# Minibinder mutations against Haladaptatus TATA-box-binding protein

Target sequence: MTAQSASTSTTIENIVASTQIKQELDVKQLGADLEGGIYDHEQFPGVIFRSPTTQATMLLYRSGKIISTGANCIEDVEEGYRILFSHLRTLGIAVTAQPSITIQNLVSSADLRISLDLNALAIGLGIEEIEYEPEQFPGLVYRPDGISIVILVFNNGKLIITGAKTESETQIGVERVKSRLTELGFSDY

Starting binder: GREELEEEFEDFIIEMLSRYAAFKVAFRFIEEDGESKETIRRAKRAIERVMKEFREEFRRLYKALK

Structure prediction before any mutation:
């Protein structure tokens, strides 16, 4: 058995995803024809469609790009696209049965279950990897070297991990924070 | 051209949605933790600053698309 003990649970809070269909969309006509679709060219260049059964909001562009936001699990992202694609096929738009979905960003949370002195942490991590301006924002922004993950660290030990495209990348970010906290003497992780 | 501008706008929306989502979670954490009214006010101002920047860039990009 290749089990590895998970030391900190993470929760997906929001998923931004996209897909590209292989044709341009007539967004004016689509706004008129797609039930639940909203198109107002004075305000937004695409059709806004709120999925009837998921948390997702779908943004459909003339280019054929379709952005999904608001879902908090990948299953709901997939369901939102499946529902939308079914509507598009009914309207005569050629889309595949299975959308090719790209995860553009995962926003996740974690709880280290410790209290942190963020001023001390900022000094220990060093100015090249952090932004901490408590007069402007109470969280410490940590950008670990060598990865594209951004982590917001709060004094109660809660984390927000963003910039990941997979849950594995999210976990790498959490483990980086825990490793640095151990090195700096903040915890025994 | 137009295709390049459309792609730039679409990428901007992805970035905006991603950062907004992270700030929404942060604000929820601050409210749930019982932070001071001043801390909550600072967090709200940070979100408003980010949203102002997004609205300004949105207007610039969409004007170019029109």
């Amino acid at each position: 058995m290749t089990a590895q003990s998970a030391s900190t649970s993470t929760t997906i809070e929001n998923i931004v995803a996209s897909t590209q269909i292989k044709q341009e969309l007539d967004v004016k006509q689509l706004g008129a024809d797609l039930e639940g679709g909203i198109y107002d060219h004075e305000q937004f260049p695409g059709v806004i469609f709120r999925s009837p059964t998921t948390q997702a909001t779908m943004l459909l562009y003339r280019s054929g790009k379709i952005i999904s936001t608001g879902a908090n699990c990948i299953e709901d992202v997939e369901e939102g696209y499946r529902i939308l694609f079914s509507h598009l096929r009914t309207l005569g738009i050629a889309v595949t049965a299975q959308p090719s979905i790209t995860i553009q960003n995962l926003v996740s949370s974690a709880d280290l279950r410790i209290s942190l002195d963020l001023n001390a942490l900022a000094i220990g991590l060093g100015i090249e990897e952090i932004e901490y301006e408590p007069e402007q924002f109470p969280g410490l922004v940590y950008r670990p070297d060598g990865i594209s993950i951004v982590i917001l660290v709060f004094n109660n030990g809660k984390l927000i991990i963003t910039g990941a495209k997979t849950e594995s990348e999210t976990q790498i970010g959490v483990e980086r924070v825990k490793s640095r906290l151990t090195e700096l003497g903040f915890s025994d992780y | 051209g137009r295709e390049e501008l459309e792609e730039e706008f679409e990428d901007f929306i992805i970035e905006m949605l991603s950062r907004y989502a992270a700030f929404k979670v942060a604000f929820r954490f601050i409210e749930e933790d019982g932070e001071s009214k001043e801390t909550i006010r600072r967090a709200k101002r940070a979100i408003e600053r980010v949203m102002k920047e997004f609205r300004e860039e949105f207007r610039r990009l969409y004007k170019a698309l029109k």

All structures and effects here came from computational prediction, and real binding may differ.

## I13M+I30Y+Y62N

Following I13M+I30Y+Y62N, predicted binding was greatly reduced. Binder Y62 had lain against target H41, F44 and P45 and hydrogen-bonded to the H41 backbone, whereas asparagine only grazed P45. M13 traded target I67 for F44, while Y30 kept P138 and F154 and added a hydrogen bond to the G139 backbone. Losing the ring at 62 was a plausible cause, and the starting binder remained the template.

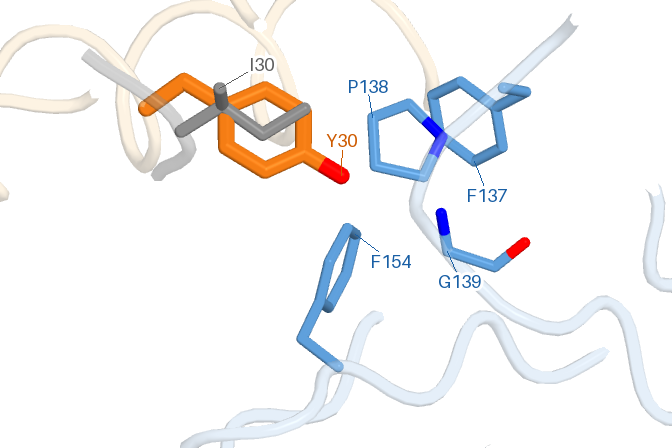
I30Y with the old side chain in gray, the new one in orange and target F137, P138, G139 and F154 in blue. These views use one predicted model apiece and draw its polar contacts as dashes; some don't hold up in repeat predictions, and the text doesn't count them.

## D11S+R49L+Y62R

Next came D11S+R49L+Y62R, which badly hurt predicted binding. The variant could not be placed reliably, so its contacts were unknown. Binder D11 had only brushed target K65, but R49 and Y62, both in helix 2, had hydrogen-bonded to the backbones of target Q136 and H41. Disturbing both anchors may have been too much.

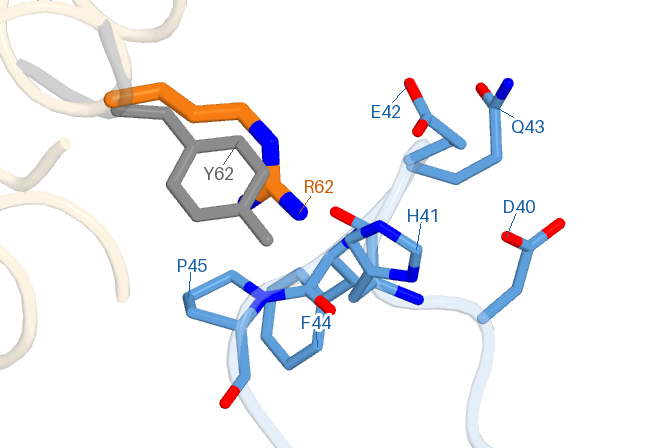
Y62R laid onto the template's pose, beside the target loop from D40 to P45.

## F9Y+A46L

The binder with F9Y+A46L was a much weaker predicted hit than the template. F9, in helix 1, had nestled among target F44, P45 and Y61, and tyrosine kept only the last two. L46 touched target F137 just as alanine had, but binder I30 lost target F154. Either a hydroxyl in a greasy site or extra bulk near F137 could have been responsible.

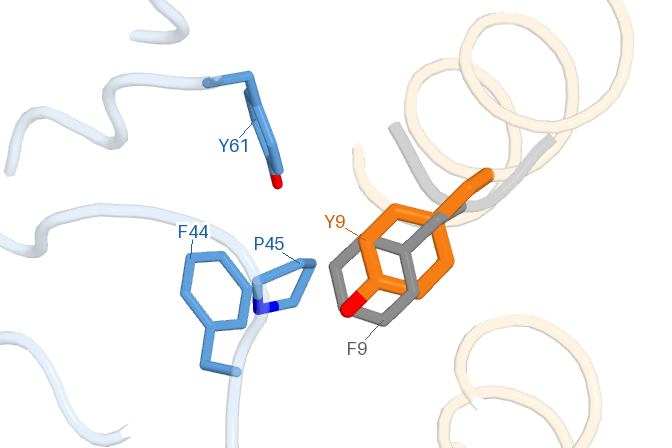
F9Y with target F44, P45 and Y61.

## S18N+A22L

S18N+A22L appeared beneficial to predicted binding. N18 preserved serine's hydrogen bond to target N105. Binder A22 had scarcely reached the target's sheet, whereas leucine settled against L152, I160 and T162. Filling that largely hydrophobic gap was the likelier source of the gain, though neither mutation was tried alone. This variant became the template.

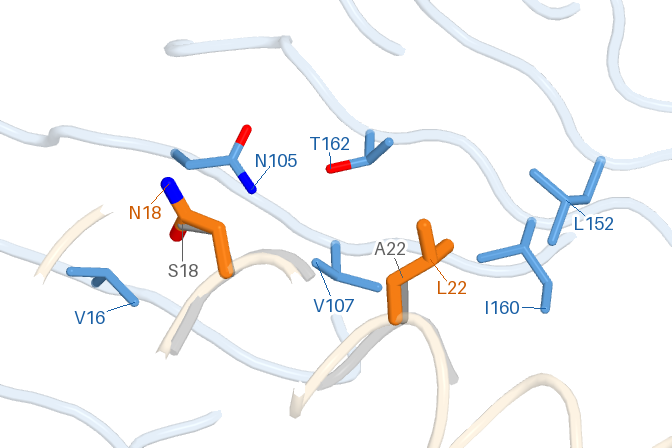
S18N and A22L with target V16, N105, V107, L152, I160 and T162.

## I13L+N18V

The I13L+N18V variant, set against the new template, was modelled as a far weaker binder. V18 touched target V16 and N105, but its side chain could not hydrogen-bond, which suggested that N105 needed a polar partner. L13 kept target F44 and added Y61, while binder F9 lost F44, so that region may also have suffered.

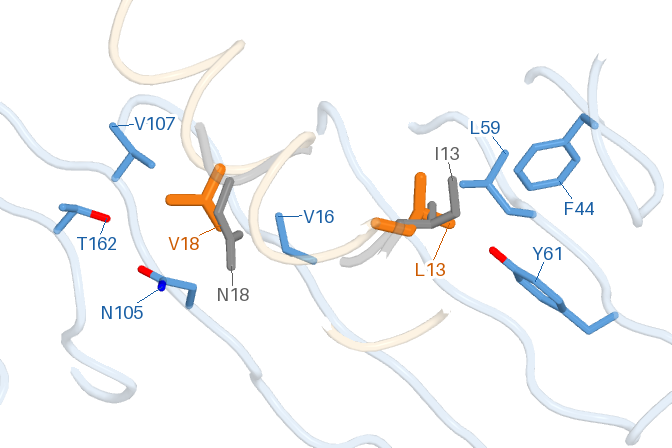
N18V and I13L with target V16, F44, Y61, N105 and nearby residues.

## F9Y+F29T+Y62H

Following F9Y+F29T+Y62H, computed binding fell sharply. Binder F29 had spanned target S109, F154, K158 and I160, and the small threonine reached only F154 and K158. Y9 again lacked target F44, and binder N18 lost its hydrogen bond to target N105. H62 reproduced tyrosine's contacts, so suspicion fell mainly on the other two mutations.

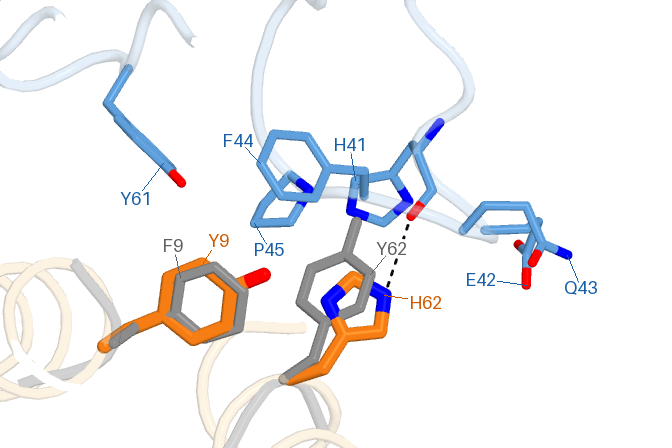
Y62H and F9Y with target H41 to P45 and Y61.

## E6W+V25N

Then there was E6W+V25N, which was expected to hurt binding severely. Tryptophan gave up binder E6's salt bridge with target R62 and leaned on P45 instead. N25 stayed beside target E13 but lost valine's nonpolar contact with I160. Each mutation removed a chemically well-matched pairing, and either could have driven the drop.

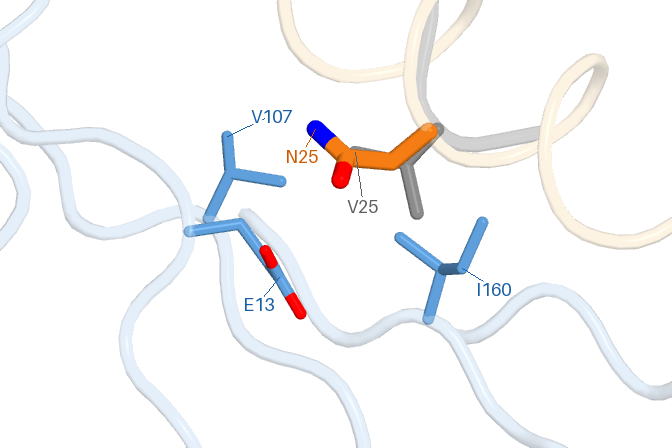
V25N with target E13, V107 and I160.

## E3L+E35L

The binder with E3L+E35L was a predicted hit comparable to the template. L3 removed a like-charge pairing with target E24 but found no lasting partner. In the binder's loop, L35 rested against target P138, which glutamate had only skimmed. These peripheral positions seemed to matter little, and neither mutation was kept.

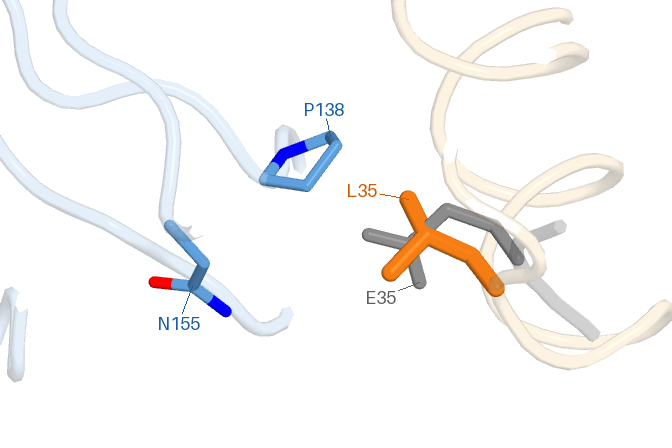
E35L with target P138 and N155.

## E6S+L22P+A26L

E6S+L22P+A26L appeared detrimental to modelled binding. S6 lost the salt bridge to target R62. P22 touched target V107 and T162 but gave up L152 and I160, and proline also tends to distort a helix. L26 added target F154 to alanine's contact with F137, which apparently did not make up for the losses.

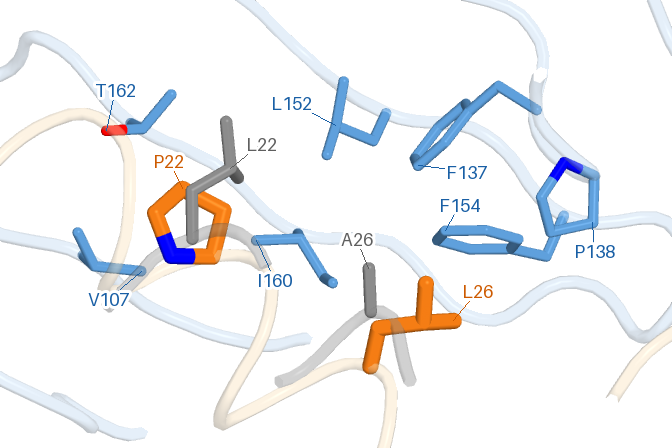
L22P and A26L with target V107, F137, L152, F154, I160, T162 and P138.

## I13M+R59D+Y62H

The I13M+R59D+Y62H variant was predicted to bind more strongly than the template. H62 kept the hydrogen bond to the target H41 backbone and the contacts with F44 and P45, and also reached E42 and Q43. M13 touched target F44 as isoleucine had, and binder position 59 had no stable contact before or after.

The smaller ring may have fitted the target loop better, though it was not tested alone. I13M and Y62H had each appeared in a poorer variant, a reminder that a combination says little about any one member. All three mutations entered the template.

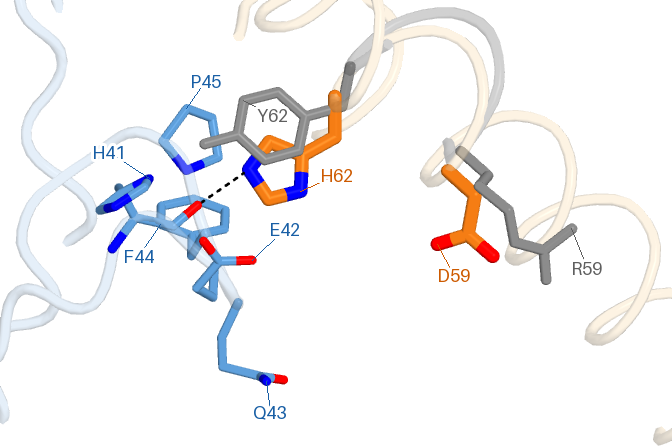
Y62H and R59D with the target loop from H41 to P45.

## E10M+F29H+K66Q

Following E10M+F29H+K66Q, expected binding was much reduced. M10 gained target I67 but lost glutamate's hydrogen bond to S63. H29, like threonine earlier, lost target S109 and I160, suggesting that this site preferred a large nonpolar ring. At the binder's C-terminus, Q66 exchanged a salt bridge with target E42 for a hydrogen bond to the H41 backbone.

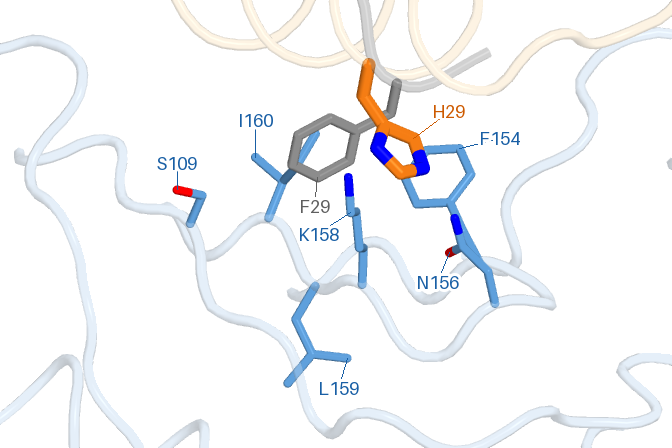
F29H with target S109, F154, N156, K158, L159 and I160.

## R2Y+F9Y

R2Y+F9Y came next, and it hurt predicted binding a great deal. Y2 removed a like-charge pairing with target R62, which should have been harmless, and Y9 retained target F44, P45 and Y61. Binder N18 lost target V16 and binder I47 lost target F137, but the contacts did not explain so large a drop.

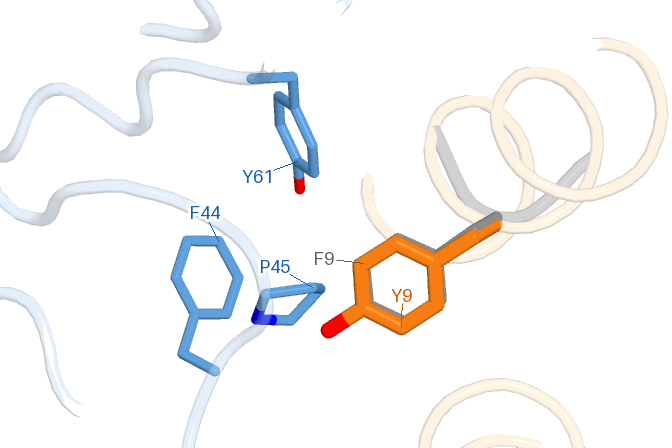
F9Y with target F44, P45 and Y61.

## F9Y+E10I

The binder with F9Y+E10I was a far weaker hit than the template in the prediction. I10 added target I67 but, like methionine, could not hydrogen-bond to S63. Binder E6 took over that bond and lost its salt bridge to target R62. Y9 kept its neighbors, although binder F58 lost target F44.

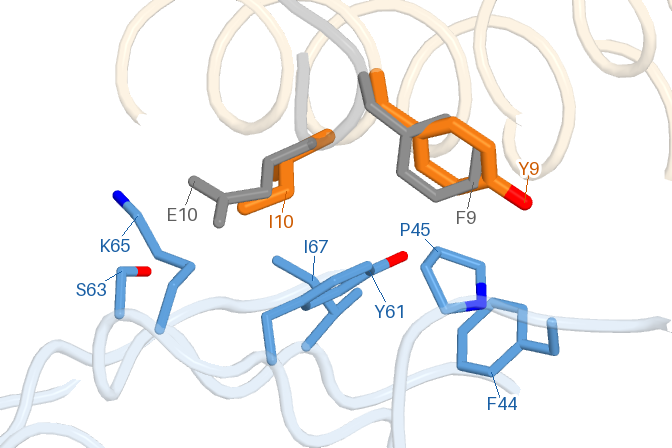
E10I and F9Y with target F44, P45, Y61, S63, K65 and I67.

## G1N+F9Y

G1N+F9Y appeared highly detrimental to computed binding. Binder position 1 made no lasting contact as either residue, and Y9 lost target F44. This pointed to F9Y, since every variant carrying it had fared much worse, whether or not the F44 contact survived. The site probably accommodated the added hydroxyl poorly.

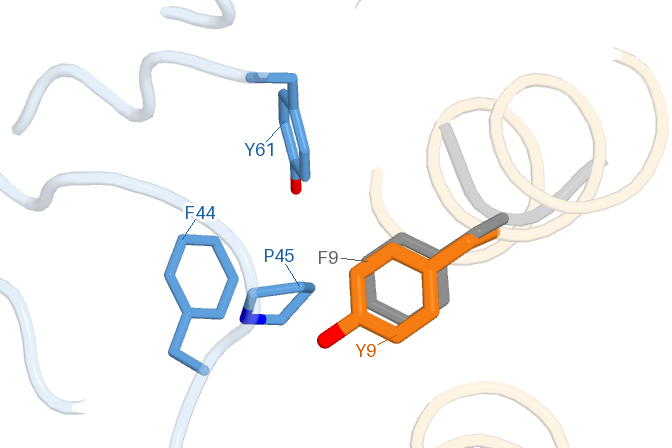
F9Y with target F44, P45 and Y61.

## L22R+R28K

The L22R+R28K variant, set against the template, was a much weaker predicted binder. K28 preserved the salt bridge with target E13. R22 still touched target L152 and T162, but lost I160 and brought a positive charge near target R143. Repulsion, along with the cost of placing a charge on a hydrophobic patch, was the likely explanation.

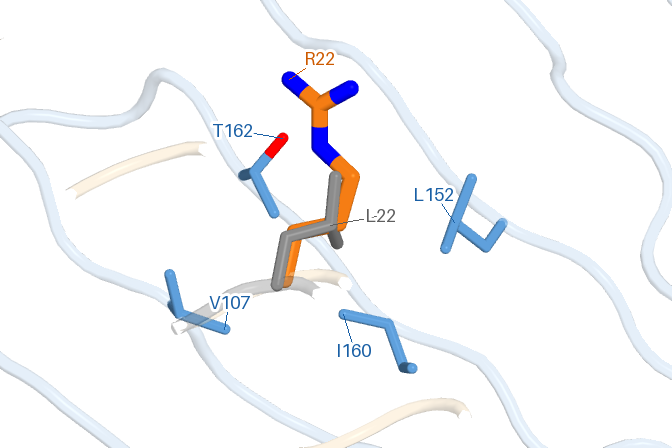
L22R with target V107, L152, I160 and T162.

## E10Q+H62Q

Following E10Q+H62Q, predicted binding was reduced. Q10 kept glutamate's contacts, including the hydrogen bond to target S63, but had no negative charge to offer nearby K65. Q62 hydrogen-bonded to the target backbone at H41 and E42, yet lost F44 and P45. The extra hydrogen bond seemed a poor substitute for a ring.

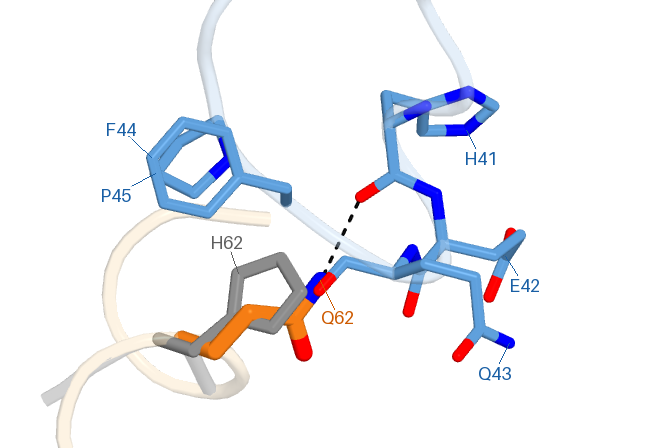
H62Q with the target loop from H41 to P45.

## What the predictions favored

The best design carried I13M+S18N+A22L+R59D+Y62H. It was predicted to bind far better than the starting binder, with a confidently modelled interface.

Final binder: GREELEEEFEDFMIEMLNRYALFKVAFRFIEEDGESKETIRRAKRAIERVMKEFREEFDRLHKALK

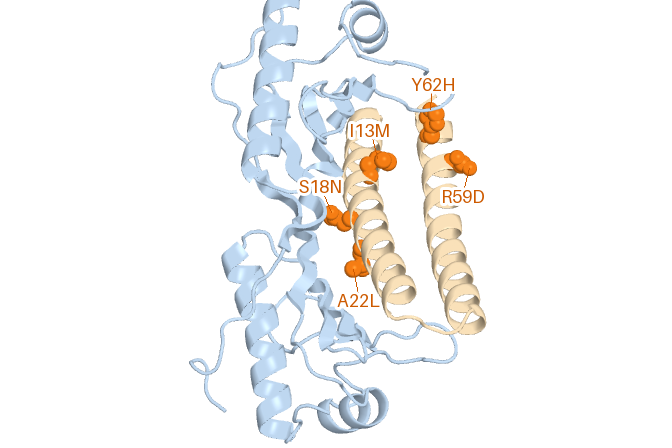
The final complex, with the target in pale blue, the binder in pale orange and the mutated side chains as orange spheres.

Along the target's sheet, the predictions favored nonpolar side chains on binder helix 1: leucine at 22 against target L152, I160 and T162, valine at 25 against I160, and phenylalanine at 29 across F154 and I160. Binder A26, I30, A43 and I47 covered target F137. At the other end, target F44 and P45 suited phenylalanine at binder position 9 and a hydrogen-bonding ring at 62, with histidine in the best design and M13 also against F44.

The favored polar pairings were binder E6 with target R62, binder E10 with target S63, binder N18 with target N105, and a positive residue at binder 28 with target E13.

Since mutations always came in combination, the warnings were inferences too. The predictions argued against tyrosine at binder position 9, proline or arginine at 22, smaller or more polar residues at 29, side chains without a ring at 62, and trading the polar pairings for nonpolar contact.